Mutating a minibinder against phage protein p31

The site on putative protein p31, from Acyrthosiphon pisum secondary endosymbiont phage 1, poses a problem of mixed chemistry. Glutamates and asparagines lie among aromatic and aliphatic side chains, so a binder has to cover nonpolar surface without depriving the neighboring polar groups of hydrogen-bond partners.

Target sequence: MEIKVIENIEQFYRFFTDKAKVGYAMENNGEYQLKNNQLYVGVYEGLMLVGFFSIEFIRNKLIEVHPVFEPGFRGQYALAATKRFSNWLINNIHFSTVITYVPEKTPWGKVICQLMKMRKVGVIDNALTAGHHQINMTLYQVTKEELVNGWKQRR

Starting minibinder, 74 residues: PSEESIESVRNRLKNLRDEYLRKLKKHPGSKKLKREYKKILKELVELLRNAFGDNKRVEKIIKEYEKKFKKLFS

Predicted structure:
Amino acid sequence: MEIKVIENIEQFYRFFTDKAKVGYAMENNGEYQLKNNQLYVGVYEGLMLVGFFSIEFIRNKLIEVHPVFEPGFRGQYALAATKRFSNWLINNIHFSTVITYVPEKTPWGKVICQLMKMRKVGVIDNALTAGHHQINMTLYQVTKEELVNGWKQRR
Amino acid sequence: PSEESIESVRNRLKNLRDEYLRKLKKHPGSKKLKREYKKILKELVELLRNAFGDNKRVEKIIKEYEKKFKKLFS
């Protein structure tokens, strides 16, 4: 497992626009939309790109992070990848605080946030529309200091 | 940041330059293409500065490519 910045956005975009690979992340029947204000960090098994983390720069030093993985890599592999990514983030990116959103129907996202020692900020009602129904999202946060201290020892 | 991350910054800027040159060969003298890539470069530079902060090596690479693009746009 290797973590590195994705350098060619066009080739990456074409690879990840296949609904079968990213379908659950695009539950509104839309294609994944690459944004110019985001950094994409790939997760590689050998030469194969199997997932990525998007980093959106919301404000100076406030970032929003989202994982996207191929179906076969969404379990324990994604948890291990998230641990490696957090260390990469601490050592490579200029930030003070990370936020993320976890849809109520993705329980592994909650487990990842707990593994990362993120704090629940609150629930955003009807934050996601999937088909004809609304889904709540839980907002989590962690500071760089908390993230660093969480990895060095128990909290 | 890692050496690999710094190399990725260079490769992102190099890939943008190569893409612009490839499209420019298909549309020589295109003012629309020039305006488009000026905007894309500005957005990429802002992203890289936000991502890597005050890193001197990253800033040096950014300035190197801003100079190269200035020649290409002139």

All structures here are computed, and every change in binding is a prediction rather than a measurement. A script chooses the mutations and applies them to the template, meaning the best design so far, against which each mutant is then judged.

The first mutant changes binder asparagine 15 to arginine, and it ranks worse than the template. Asn15, in the first helix, only grazes target Glu7. Arginine might be expected to suit an acidic neighbor, but the mutant cannot be placed reliably on the target, and so faint an original contact does not explain the loss.

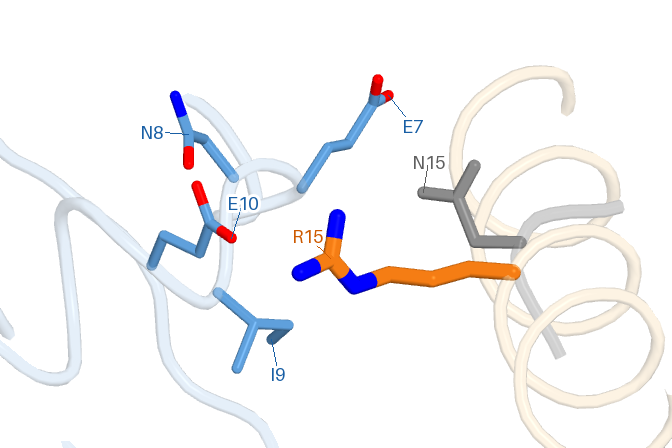
Asparagine 15 to arginine near target Glu7, Asn8, Ile9 and Glu10, with the old side chain gray, the new one orange and target residues blue. Throughout, dashed lines are the polar contacts of just the one model drawn; only those that persist from model to model count as bonds in the text.

Proline 1 to aspartate, together with asparagine 11 to arginine, gives a large predicted loss. In the template, Pro1 rests against target Asn92, while Asn11 lies against target Glu7 and hydrogen bonds to it. The mutant has no dependable binding geometry. A long arginine may fit poorly where a short amide meets Glu7, but the new charge at the amino terminus could also be responsible.

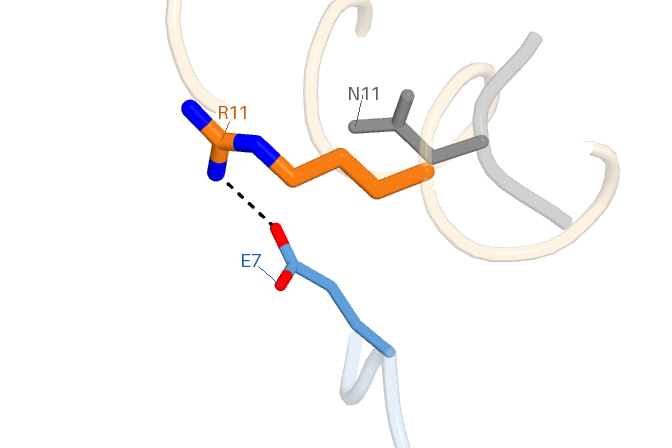
Asparagine 11 to arginine, with target Glu7.

Proline 1 to glutamine with serine 2 to arginine is predicted to be neutral. Both original residues touch target Asn92, Ser2 through hydrogen bonds. Gln1 finds no lasting partner, and Arg2 instead lies along target Asn91 and hydrogen bonds there. Binder Ser5 shifts its hydrogen bond from target Asn92 to Trp88, and binder Arg22 gains a salt bridge to target Glu10. These exchanges appear to cancel, and the template stays.

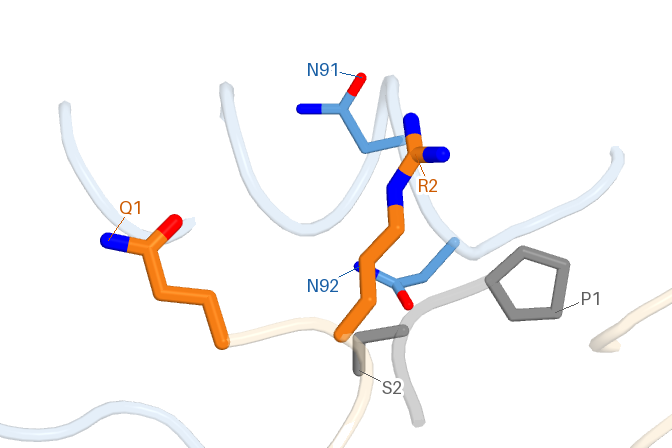
Serine 2 to arginine and proline 1 to glutamine, with target Asn91 and Asn92.

A mutant combining serine 2 to histidine and arginine 12 to tryptophan scores far below the template. Ser2 hydrogen bonds to target Asn92, and Arg12 just brushes target Leu39. After the change, no convincing complex emerges. Since position 2 accepts arginine in the preceding mutant, suspicion falls on the bulky, uncharged indole at 12, although it is not tested alone.

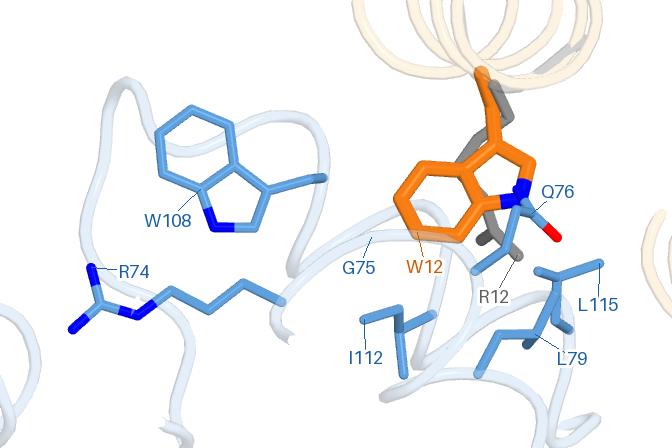
Arginine 12 to tryptophan, with the template overlaid on the mutant's pose and target residues including Arg74, Leu79, Trp108 and Ile112.

Glutamate 4 to leucine plus serine 5 to methionine is computed to be unfavorable. The pair removes a negative charge near target Glu2, which might help, but also the hydroxyl that bonds to target Asn92. The mutant's placement is uncertain, so it is unclear which of the greasy replacements is the poor fit.

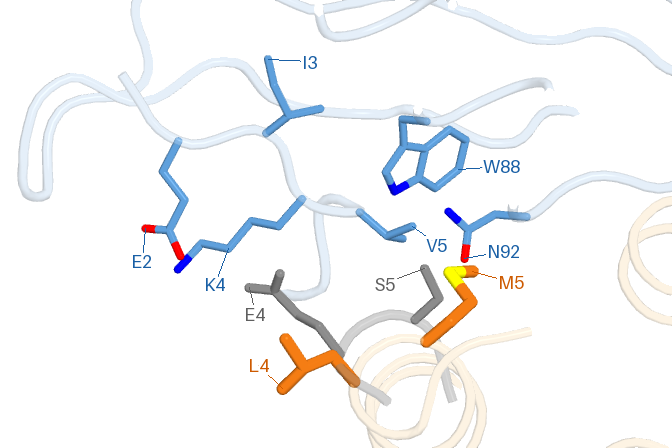
Serine 5 to methionine and glutamate 4 to leucine, with target Glu2 through Val5, Trp88 and Asn92.

Phenylalanine 52 to serine ranks far worse. The ring of Phe52, in the second helix, sits against target Ile93, and without it the binder has no well-defined position. A small hydroxyl side chain cannot cover an isoleucine as a phenyl ring does, which suggests that this hydrophobic contact is an anchor.

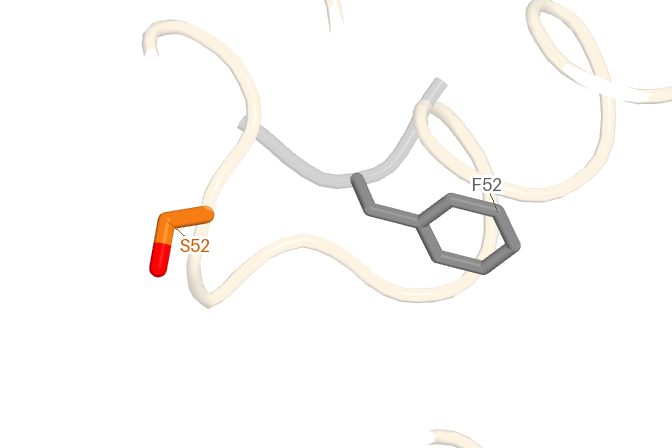
Phenylalanine 52 to serine, with the template overlaid on the mutant's pose.

With leucine 47 to serine, the design scores about level with the template. Leu47 touches target Asn37, Gln38 and Phe57, whereas serine reaches only Asn37. Elsewhere, binder Ser5 gains a hydrogen bond to target Trp88. Either that compensates, or the full bulk of leucine contributes little here. The mutation is not kept.

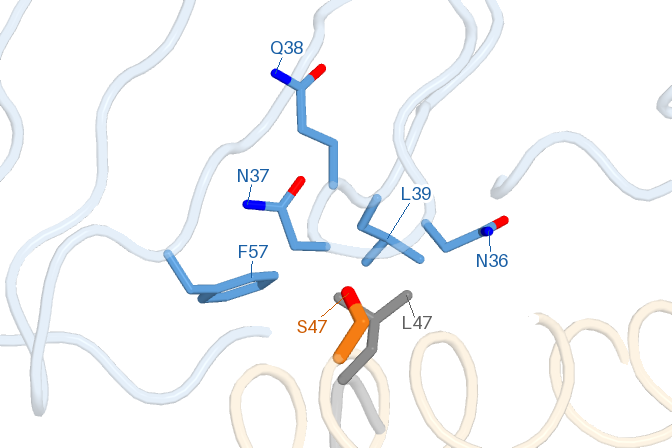
Leucine 47 to serine, with target Asn36 through Leu39 and Phe57.

Glutamate 46 to glutamine brings a slight predicted gain. Neither side chain makes a persistent contact with the target, and binder Glu43 loses its hydrogen bond to target Asn36, so the contacts do not explain the result.

Correction on order: that mutant follows one more made from the starting design, glutamate 43 to histidine, which is predicted to be deleterious. Glu43 hydrogen bonds to target Asn36, and the histidine mutant yields no trustworthy arrangement. The stiff ring may suit this asparagine-bearing loop less well than a flexible carboxylate does, since the hydrogen bond itself appears dispensable.

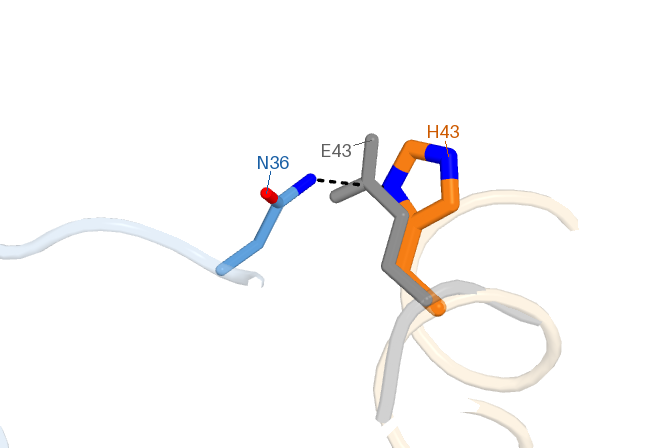
Glutamate 43 to histidine, with target Asn36.

Glutamate 46 to glutamine, in its turn, ranks slightly better and becomes the template. The amide keeps the size of glutamate while dropping its charge. With no direct contact to account for the gain, one possibility is milder long-range repulsion from the acidic residues of the site.

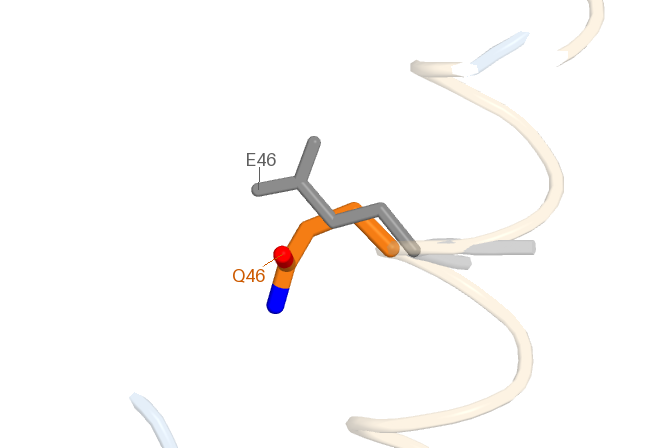
Glutamate 46 to glutamine on the binder.

Serine 5 to valine with leucine 47 to valine scores far above the template. Val5 trades the serine's hydrogen bond to target Asn92 for close packing against Trp88 and Asn92. Val47 keeps the target neighbors that leucine has in this template, namely Asn37, Gln38, Leu39 and Phe57, and binder Glu43 now touches target Asn37. A compact nonpolar group against the tryptophan is a plausible source of the gain, but a smaller residue at 47 may also let the helix settle, and neither is isolated. Both valines are carried forward.

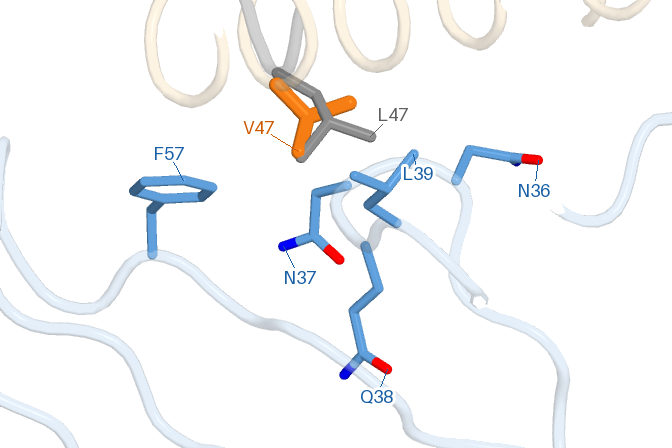
Leucine 47 to valine, with target Asn36 through Leu39 and Phe57.

Asparagine 50 to lysine is computed to be favorable. Old and new side chains alike lie against target Phe57, so there is no new partner to credit. The lysine's methylene chain may cover the ring better than a short amide, and its positive charge could suit an aromatic face. Lys50 joins the template.

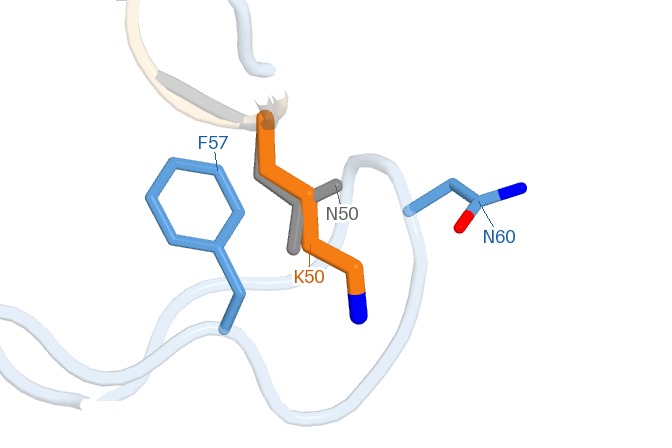
Asparagine 50 to lysine, with target Phe57 and Asn60.

Glutamate 4 to lysine leaves the ranking essentially unchanged. The close approach of like charges with target Glu2 disappears, but Lys4 forms no stable contact in its place. Binder Phe52 additionally touches target Asn92. The repulsion seems to cost little, perhaps because water screens it, and the template keeps Glu4.

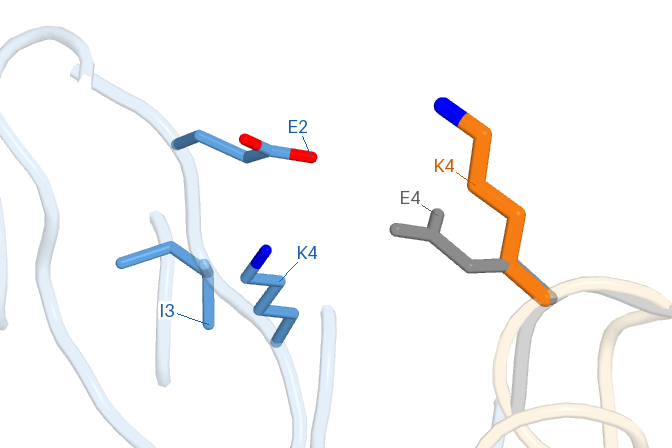
Glutamate 4 to lysine, with target Glu2, Ile3 and Lys4.

Asparagine 15 to tryptophan and alanine 51 to histidine together are predicted to be strongly deleterious. In the current template, Asn15 hydrogen bonds to the backbone of target Glu7. Ala51 nestles against target Phe57, and its own backbone hydrogen bonds to that of target His94. The mutant finds no reliable seat. Such close approaches probably leave little room for a ring, though the damage could arise at either position.

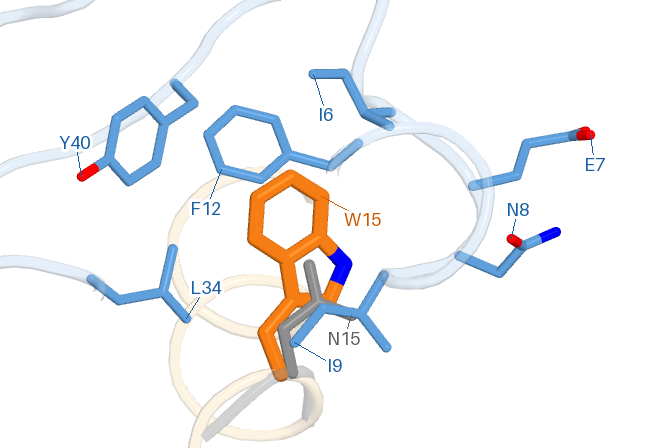
Asparagine 15 to tryptophan, with the template overlaid on the mutant's pose and target residues including Ile6, Glu7, Ile9 and Phe12.

For phenylalanine 52 to histidine, the result is a large predicted loss. As with serine, replacing the phenyl ring that meets target Ile93 leaves the complex poorly defined. Histidine is aromatic but smaller and more polar, so a ring alone appears insufficient. Both variants point to a need for ample nonpolar surface here.

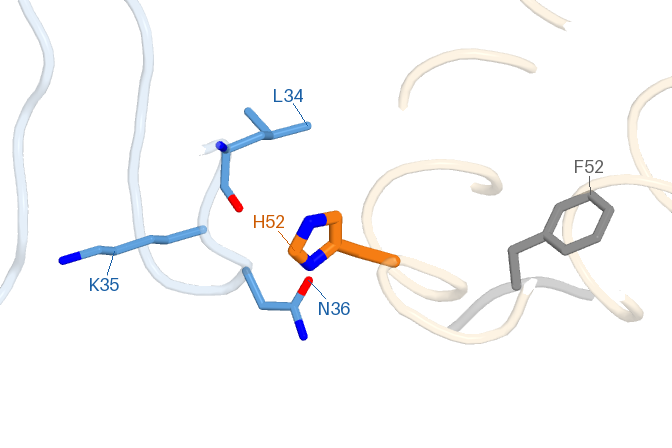
Phenylalanine 52 to histidine, with the template overlaid on the mutant's pose and target Leu34, Lys35 and Asn36.

Glutamate 7 to histidine with isoleucine 40 to asparagine ranks about the same as the template. Binder position 7 has no consistent target partner in either form. Asn40 preserves the isoleucine's contact with target Asn36 and adds a hydrogen bond to it. Binder Ser2 and Arg12 gain hydrogen bonds to target Asn92 and Asn36 respectively, and binder Phe52 reaches target Leu39, while binder Glu19 stops resting against target Glu10. The added bonds may only repay the cost of displacing water. Neither mutation is retained.

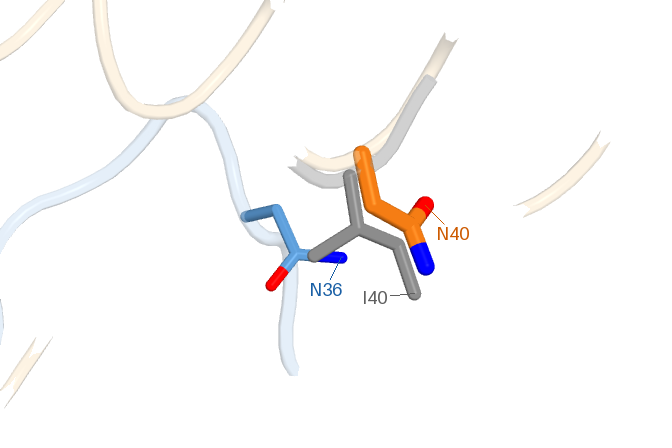
Isoleucine 40 to asparagine, with target Asn36.

Valine 5 to phenylalanine scores below the template. The ring still touches target Trp88 and Asn92 and extends to the target's Val5 and Ile93. Binder Ser2 gains a hydrogen bond to target Asn92, binder Arg12 gains one to the backbone of target Gln38, and binder Glu4 is no longer near target Glu2. However, binder Ser8 loses its hydrogen bond to target Glu7, and binder Glu43 no longer lies against target Asn36. The larger side chain may shift how both helices sit, at a cost that its broader contact does not recover.

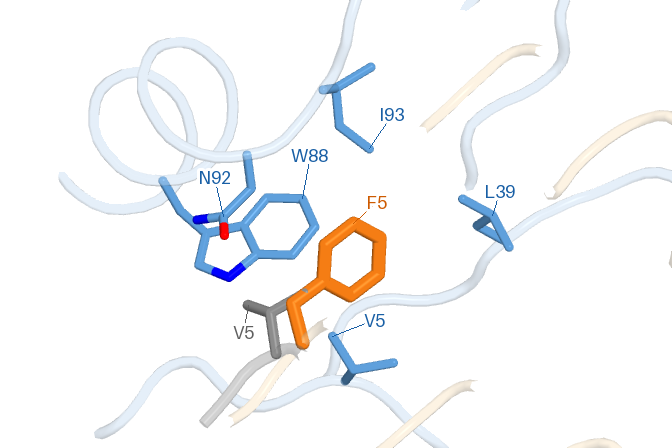
Valine 5 to phenylalanine, with target Val5, Leu39, Trp88, Asn92 and Ile93.

The best design carries serine 5 to valine, glutamate 46 to glutamine, leucine 47 to valine and asparagine 50 to lysine. It ranks far better than the start, and its interface is predicted with confidence.

Final sequence: PSEEVIESVRNRLKNLRDEYLRKLKKHPGSKKLKREYKKILKELVQVLRKAFGDNKRVEKIIKEYEKKFKKLFS

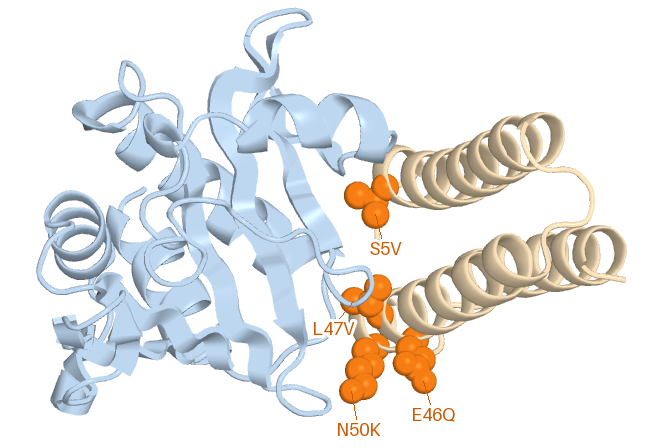
The whole final complex, with the target pale blue, the binder pale orange and side chains that differ from the start as orange spheres.

The predictions favor a binder that meets this target's hydrophobic residues with closely sized nonpolar groups. The clearest requirement is phenylalanine at 52 against target Ile93. Beside it, Ala51 allows backbone pairing with target His94, and lysine at 50 is preferred to asparagine against target Phe57. Valine at 5, on target Trp88, and valine at 47, by target Asn37, Gln38 and Phe57, are favored as a pair.

The polar part of the modelled interface rests on short hydrogen-bonding side chains, with binder Ser8, Asn11 and Asn15 gathered around target Glu7. Binder Arg12 lies across target Glu7 and Ile9, Arg22 forms a salt bridge with target Glu10, and Ile40 and Glu43 meet the target loop at Asn36. Glutamine is slightly preferred to glutamate at binder position 46.

The predictions argue against small or polar residues at 52, phenylalanine at 5, arginine at 15 and histidine at 43. Bulky replacements at 11, 12 and 51 are also suspect, though they appear only in double mutants. Extra contacts or hydrogen bonds do not by themselves bring a predicted gain, and the fit of each side chain seems to matter more.